The target is a phage tail protein from Cytophagales, or possibly one domain of it: MLEKVYQSKFAVINVDNSKFFASITWTENTTHLEDQVYRKEVLNWIEAMKKCQAKYVLDDARLFNMPIAPETQEWVAKVNSESGLESLERYAMLMPEDYISRLSASQNITEAAAQRVEEATVMVRQFDARDKAIIWLGVEVA

The starting binder is an antibody Fv with these heavy and light chains: VH: QVQLQESGAEVMKPGASVKISCKATGYTPTDLSMEWMKQRPGGGLEYIGEIRTKFRFIYYNEKFKGKATFTADTSSNTAYMQLSSLTSEDSAVYYCARALFLVGYWGQGTTLTVSS VL: DIELTQSPATLSVTPGDSVSLSCRASQSLDRALHWYQQKSHEPPRLLIKYADQRMSGIPSRFSGSGSGTDFTLSINSVETEDFGMYFCGQNFVGNPTFGGGTKLEIK

Predicted structure:
Amino acid sequence: MLEKVYQSKFAVINVDNSKFFASITWTENTTHLEDQVYRKEVLNWIEAMKKCQAKYVLDDARLFNMPIAPETQEWVAKVNSESGLESLERYAMLMPEDYISRLSASQNITEAAAQRVEEATVMVRQFDARDKAIIWLGVEVA
Amino acid sequence: QVQLQESGAEVMKPGASVKISCKATGYTPTDLSMEWMKQRPGGGLEYIGEIRTKFRFIYYNEKFKGKATFTADTSSNTAYMQLSSLTSEDSAVYYCARALFLVGYWGQGTTLTVSS
Amino acid sequence: DIELTQSPATLSVTPGDSVSLSCRASQSLDRALHWYQQKSHEPPRLLIKYADQRMSGIPSRFSGSGSGTDFTLSINSVETEDFGMYFCGQNFVGNPTFGGGTKLEIK
Repeated sequence: MLEKVYQSKFAVINVDNSKFFASITWTENTTHLEDQVYRKEVLNWIEAMKKCQAKYVLDDARLFNMPIAPETQEWVAKVNSESGLESLERYAMLMPEDYISRLSASQNITEAAAQRVEEATVMVRQFDARDKAIIWLGVEVA
Repeated sequence: QVQLQESGAEVMKPGASVKISCKATGYTPTDLSMEWMKQRPGGGLEYIGEIRTKFRFIYYNEKFKGKATFTADTSSNTAYMQLSSLTSEDSAVYYCARALFLVGYWGQGTTLTVSS
Repeated sequence: DIELTQSPATLSVTPGDSVSLSCRASQSLDRALHWYQQKSHEPPRLLIKYADQRMSGIPSRFSGSGSGTDFTLSINSVETEDFGMYFCGQNFVGNPTFGGGTKLEIK
């Protein structure tokens, strides 16, 4: 059963420990997200995934709209590489349909996201619909 | 079972500095994260800030910048908070806590009395 | 920072009574309001997270409700071990903040 383990103005994290499933849902308030606050949200998300030993992850970024500075992208990559998220098997990113259309013309963004989630042991895919992502993750969550 | 043990009560003069320690036991010390709180007599808690050593993340509540300084010694699994330029407004009980996901691990509290 | 206003400041009751404690936030928290119990000379103990999610090991006589700016902690049939201070707290936006507390004392 899903349990809300974290909620801020910018993100909600739900976990089903029995299924090794974690999800984060970013909110429309990310328009006003400042860099240090974003870094804190990332650390909290990583700790949530570690605590439940997440194997299957849904990252719902359909409302995420903060432009991320290059130095912050580098910081996130370093934190992900040091995070110890060795349990991850599948990481689904849920993006707006319009973004997915543009992404098919630029595959580099998808590969960058995969590398940030420790690419050696994790399959990363993007979706525009939650039910498609859940089917791919192979978990029965409400 | 994680346990947090704080250093003992302190009586200090105005203008001095004090360093409060918080030692974590009962868990592997590869990632020392610690939140710090202040509680005046009869009052609610105030968040001072936090340190997460593994990712070199330190955050201070603006009210406490210049007052509080966080450090840590990961080899001894101990976090420290230094309070400088003490005044009577700094008299309070200070708590350390493990800071993630509304954590249930708190130190026993360190009472600081600043009197002339 | 978000201000949390608790009322009443003190509740004097007899064991067996049922009580409600109020917490009002200066801006909406959705459901991100938490309740703590603090006994004399002890650190706080989390009772309820996210308005109504009772923590493991907390007796069912404790319940929480509310959303937005108005939140309530209810204790059905107060027991002698329930006397002490109760705080609401939030970590929804900005610095975490806490209410001033409600003292639950024996009449």

The site spans a strand and loop from E3 to K9, and helical residues from Q36 to K50 and from W75 to S83. Binder residues always carry the word heavy or light and are numbered sequentially along each chain; all others belong to the target. Every structure and binding effect here, however believable, is computed rather than measured. Each mutant is compared with the parent, the best design up to that point.

Problem: Heavy F55, in CDR-H2, rests against L43, V79 and E82. What does heavy F55Y do to the starting design?

Solution: The mutant is favored by the calculation and becomes the parent. The tyrosine lies against L43, V79 and S83. Nearby, heavy K54 gains a hydrogen bond to the S83 backbone, and heavy R56 forms a salt bridge with E82. The benefit may come from these neighbors more than from the ring itself.

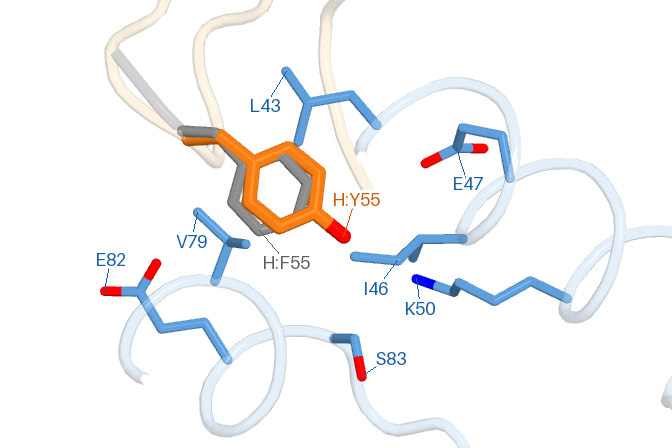
Heavy F55Y near L43, V79, E82 and S83, with the old side chain gray, the new one orange and target residues blue. Throughout, dashed lines are the polar contacts of just the one model drawn; the text follows the consensus of the predictions, so the two can differ.

Problem: Light F92, in CDR-L3, covers Q7, S8 and K9, and its backbone hydrogen-bonds to that of K9. How does light F92M fare?

Solution: Predicted binding is far weaker, so the parent stands. The backbone bond survives and heavy Y47 gains a hydrogen bond to K40, but the packing along Q7 to K9 disappears. A flexible methionine probably cannot supply the broad, flat surface of a ring.

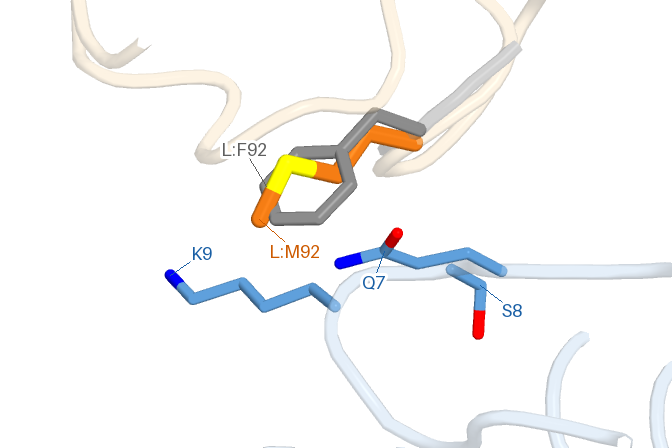
Light F92M beside Q7, S8 and K9.

Problem: Heavy A99, in CDR-H3, has no steady contact with the target. What follows from heavy A99D?

Solution: The calculation finds little difference, and the replacement is not kept. The aspartate forms a salt bridge with K51 and heavy L102 meets V5, but heavy F101 loses its packing against Y6, E47 and A48. The gains and losses plausibly cancel.

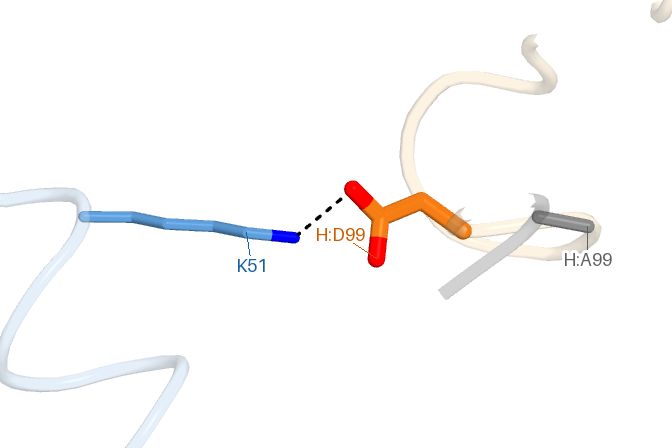
Heavy A99D with K51.

Problem: Light F92 meets Q7 to K9 with its ring and K9 with its backbone. What happens with light F92P?

Solution: This mutant underperforms in silico and is dropped. Proline touches Y6 instead and, lacking an amide hydrogen, cannot donate a backbone hydrogen bond. The bond to K9 is gone, and heavy F57 leaves Q36. Losing the ring is again a likely cost, though the contacts do not explain why methionine fares worse.

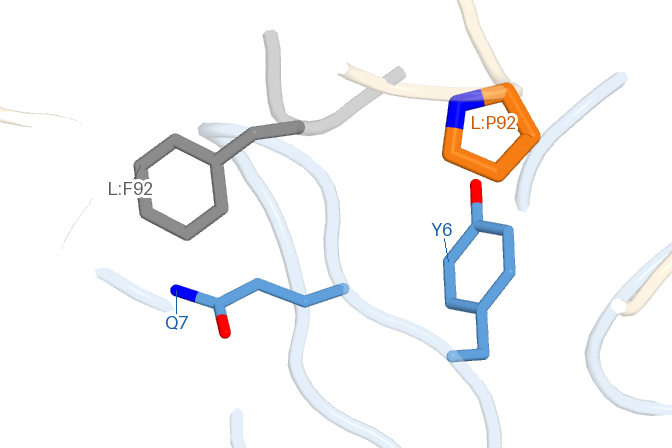
Light F92P near Y6 and Q7, with the old binder laid onto the new pose.

Problem: Light Q53, in CDR-L2, only grazes K4. Does light Q53R change the prediction?

Solution: Predicted binding is about the same, and glutamine stays. The arginine makes a salt bridge with E3 and a hydrogen bond to the K4 backbone. Such polar contacts may repay little more than the cost of displacing water.

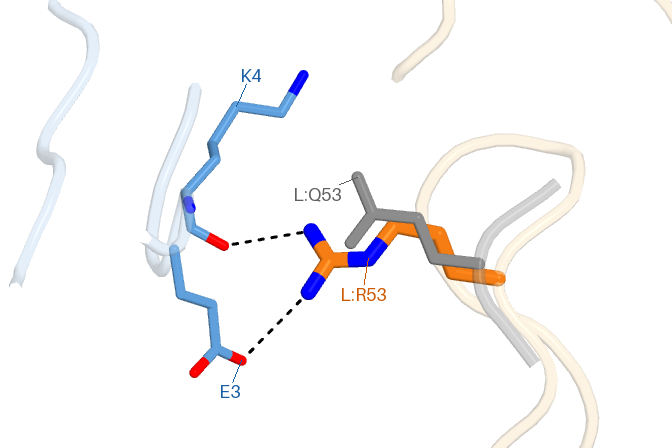
Light Q53R with E3 and K4.

Problem: Heavy Y55 lies against L43, V79 and S83. What is the effect of heavy Y55G?

Solution: The mutant performs much like the parent in silico, and tyrosine is retained. The glycine backbone hydrogen-bonds to W75, while heavy K54 gives up its bond to S83 and settles against L43 and V79. Heavy D31 and heavy R56 escape nearby like charges, although heavy R52 approaches one in K40. The loop seems to compensate for the missing ring, and the salt bridge from heavy R56 to E82 persists.

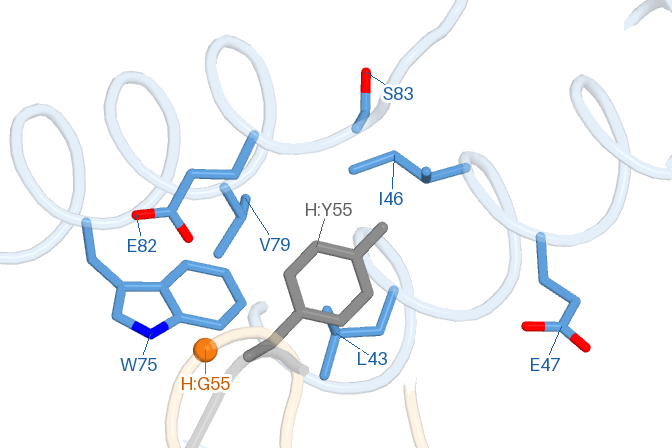
Heavy Y55G near L43, W75, V79 and S83.

Problem: Heavy F57, in CDR-H2, sits against Q36, K40 and L43. How does heavy F57I compare?

Solution: By the model, the mutant is much less likely to bind, and it is discarded. Isoleucine only brushes L43. Heavy Y55 also loses S83, and the salt bridge from heavy R56 to E82 breaks. The shorter, branched side chain apparently cannot span this helix face, which may unsettle the rest of the loop.

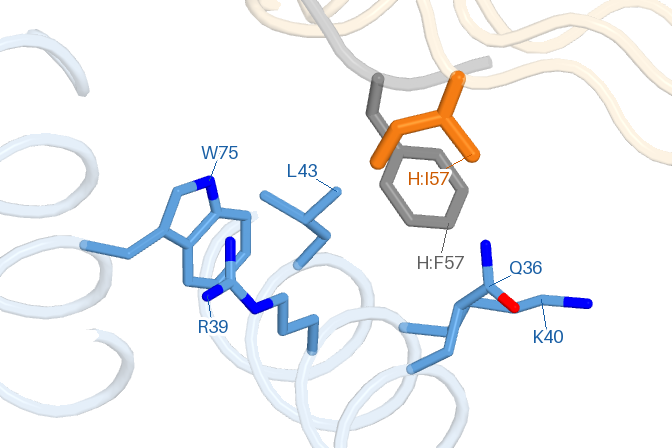
Heavy F57I facing Q36, K40 and L43.

Problem: Light V93, in CDR-L3, leans on K9. What does light V93L do?

Solution: The calculation has no real preference, so the parent is unchanged. Leucine reaches F10 as well as K9, but extra nonpolar contact here seems to be worth little.

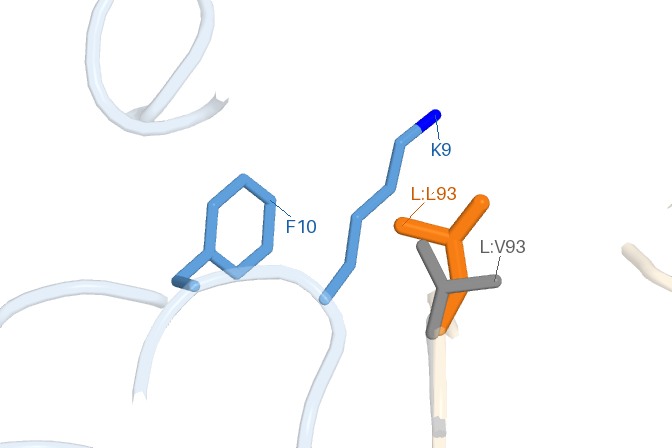
Light V93L with K9 and F10.

Problem: Heavy Y59, in CDR-H2, touches Q36. What comes of heavy Y59L?

Solution: Predicted binding hardly moves, and the replacement is set aside. Leucine touches Q36 too, suggesting that this contact needs neither the ring nor the hydroxyl.

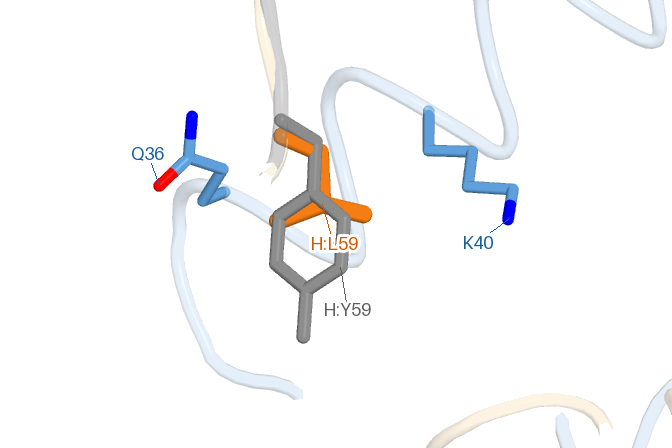
Heavy Y59L near Q36 and K40.

Problem: Light D30, in CDR-L1, hydrogen-bonds to Q7. How does light D30E fare?

Solution: The two designs are about level in silico, and aspartate stays. Glutamate makes the same hydrogen bond, so its extra length is probably easy to accommodate.

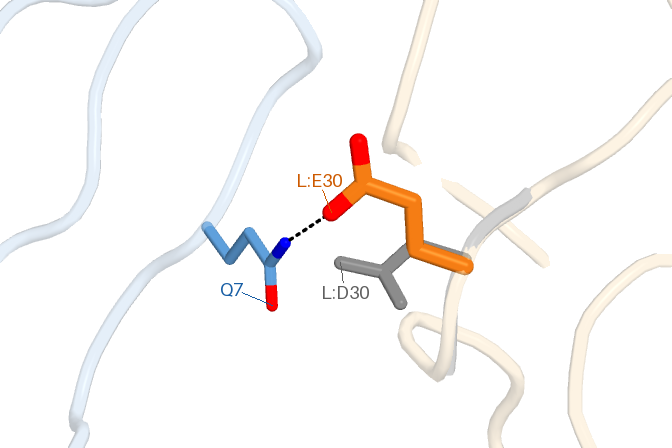
Light D30E with Q7.

Problem: The side chain of light V93 rests on K9. What is the effect of light V93G?

Solution: The mutant outperforms the parent in silico and takes its place. Glycine has no steady target contact, but the backbone of neighboring light G94 now hydrogen-bonds to K40. Heavy Y55 adds contact with E82, heavy F57 trades Q36 for R39, and light Y50 loses K4. Glycine may let the loop adopt a shape that valine and leucine disfavor, bringing its backbone within reach of K40.

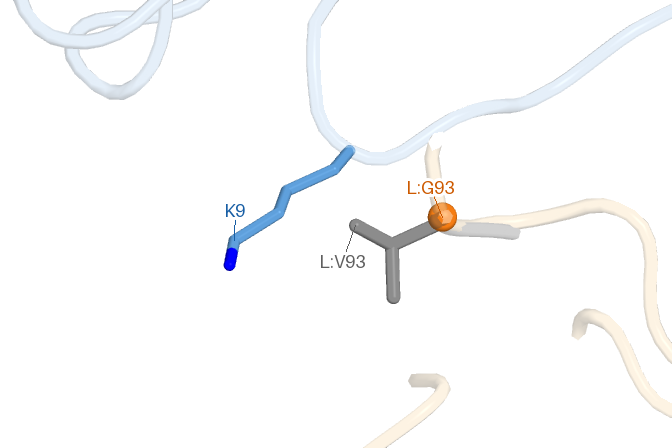
Light V93G beside K9.

Problem: In the new parent, light F92 still covers Q7, S8 and K9 and bonds to the K9 backbone. What does light F92Y do?

Solution: By the model, binding is about as likely as before, and phenylalanine is retained. Tyrosine keeps the backbone bond and the packing against S8 and K9, though not Q7. Set beside methionine and proline, this suggests that an aromatic ring is what the position needs.

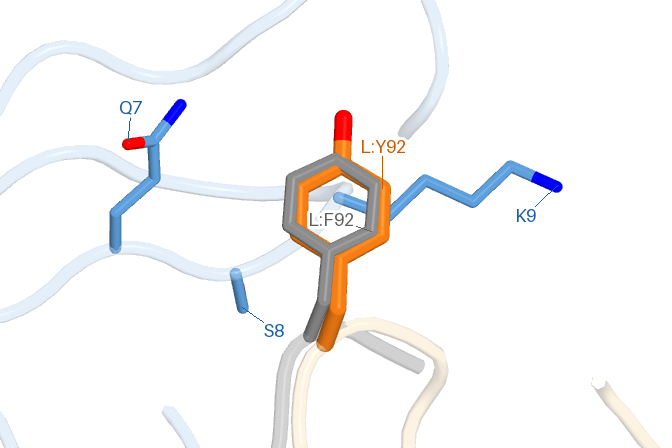
Light F92Y along Q7, S8 and K9.

Problem: Heavy K54, in CDR-H2, hydrogen-bonds to the E82 backbone and lies near the like charge of K50. How does heavy K54L compare?

Solution: The calculation rates the two about equally, and the parent stands. Leucine makes only glancing contact with K50 and E82. Heavy Y55 exchanges its packing on E82 for a hydrogen bond to E47, and heavy Y59 meets K40. Relief from repulsion may be offset by the lost contacts with E82.

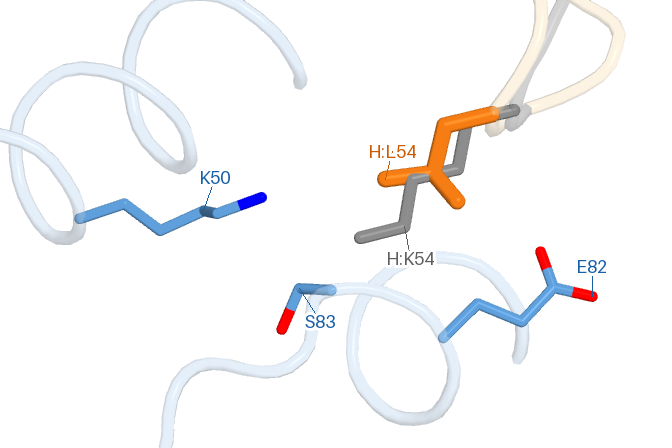
Heavy K54L near K50, E82 and S83.

Problem: Heavy K54 has the same surroundings, near K50 and bonded to the E82 backbone. What happens with heavy K54Y?

Solution: Predicted binding is essentially unchanged, so lysine stays. Tyrosine lies against E82 and keeps the hydrogen bond to its backbone, while heavy Y55 loses E82 and heavy Y59 gains K40. Since neither uncharged replacement helps, the repulsion from K50 is probably minor.

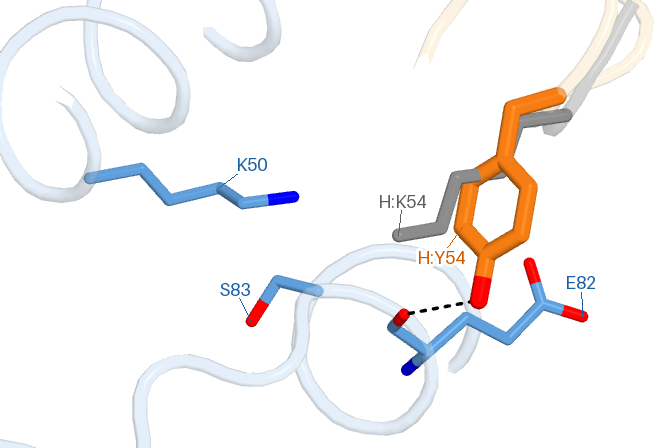
Heavy K54Y near K50, E82 and S83.

The best design overall carries heavy F55Y and light V93G. Its predicted binding is stronger than that of the starting design, and its interface is modelled with confidence.

Its sequences are: VH: QVQLQESGAEVMKPGASVKISCKATGYTPTDLSMEWMKQRPGGGLEYIGEIRTKYRFIYYNEKFKGKATFTADTSSNTAYMQLSSLTSEDSAVYYCARALFLVGYWGQGTTLTVSS VL: DIELTQSPATLSVTPGDSVSLSCRASQSLDRALHWYQQKSHEPPRLLIKYADQRMSGIPSRFSGSGSGTDFTLSINSVETEDFGMYFCGQNFGGNPTFGGGTKLEIK

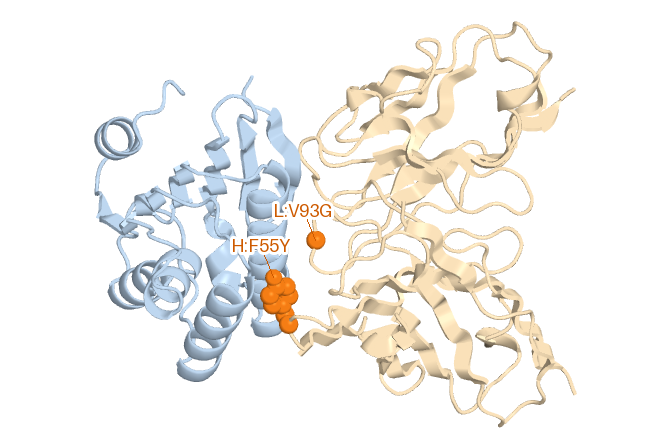
The whole final complex, with the target pale blue, the binder pale orange and side chains that differ from the start shown as orange spheres.

The predictions favor aromatic rings at two positions above all: phenylalanine at heavy 57, against R39, K40 and L43, and phenylalanine or tyrosine at light 92, along S8 and K9. They also favor glycine at light 93, apparently so that the adjacent backbone can reach K40. At heavy 55, tyrosine is preferred to phenylalanine, but glycine does about as well; both accompany a salt bridge from heavy R56 to E82.

The modelled interface also rests on heavy F101 against Y6, N44, E47 and A48, light Y50 against Y6 and Q7, heavy E50 paired with K40, and heavy R52 bonded to N44, though none of these was varied. Heavy 54, heavy 59 and light 30 tolerate the replacements tried, while new salt bridges from heavy 99 or light 53 bring no clear predicted gain. The changes to avoid, by the model, are those that remove the ring at heavy 57 or light 92, even when the substitute is also hydrophobic.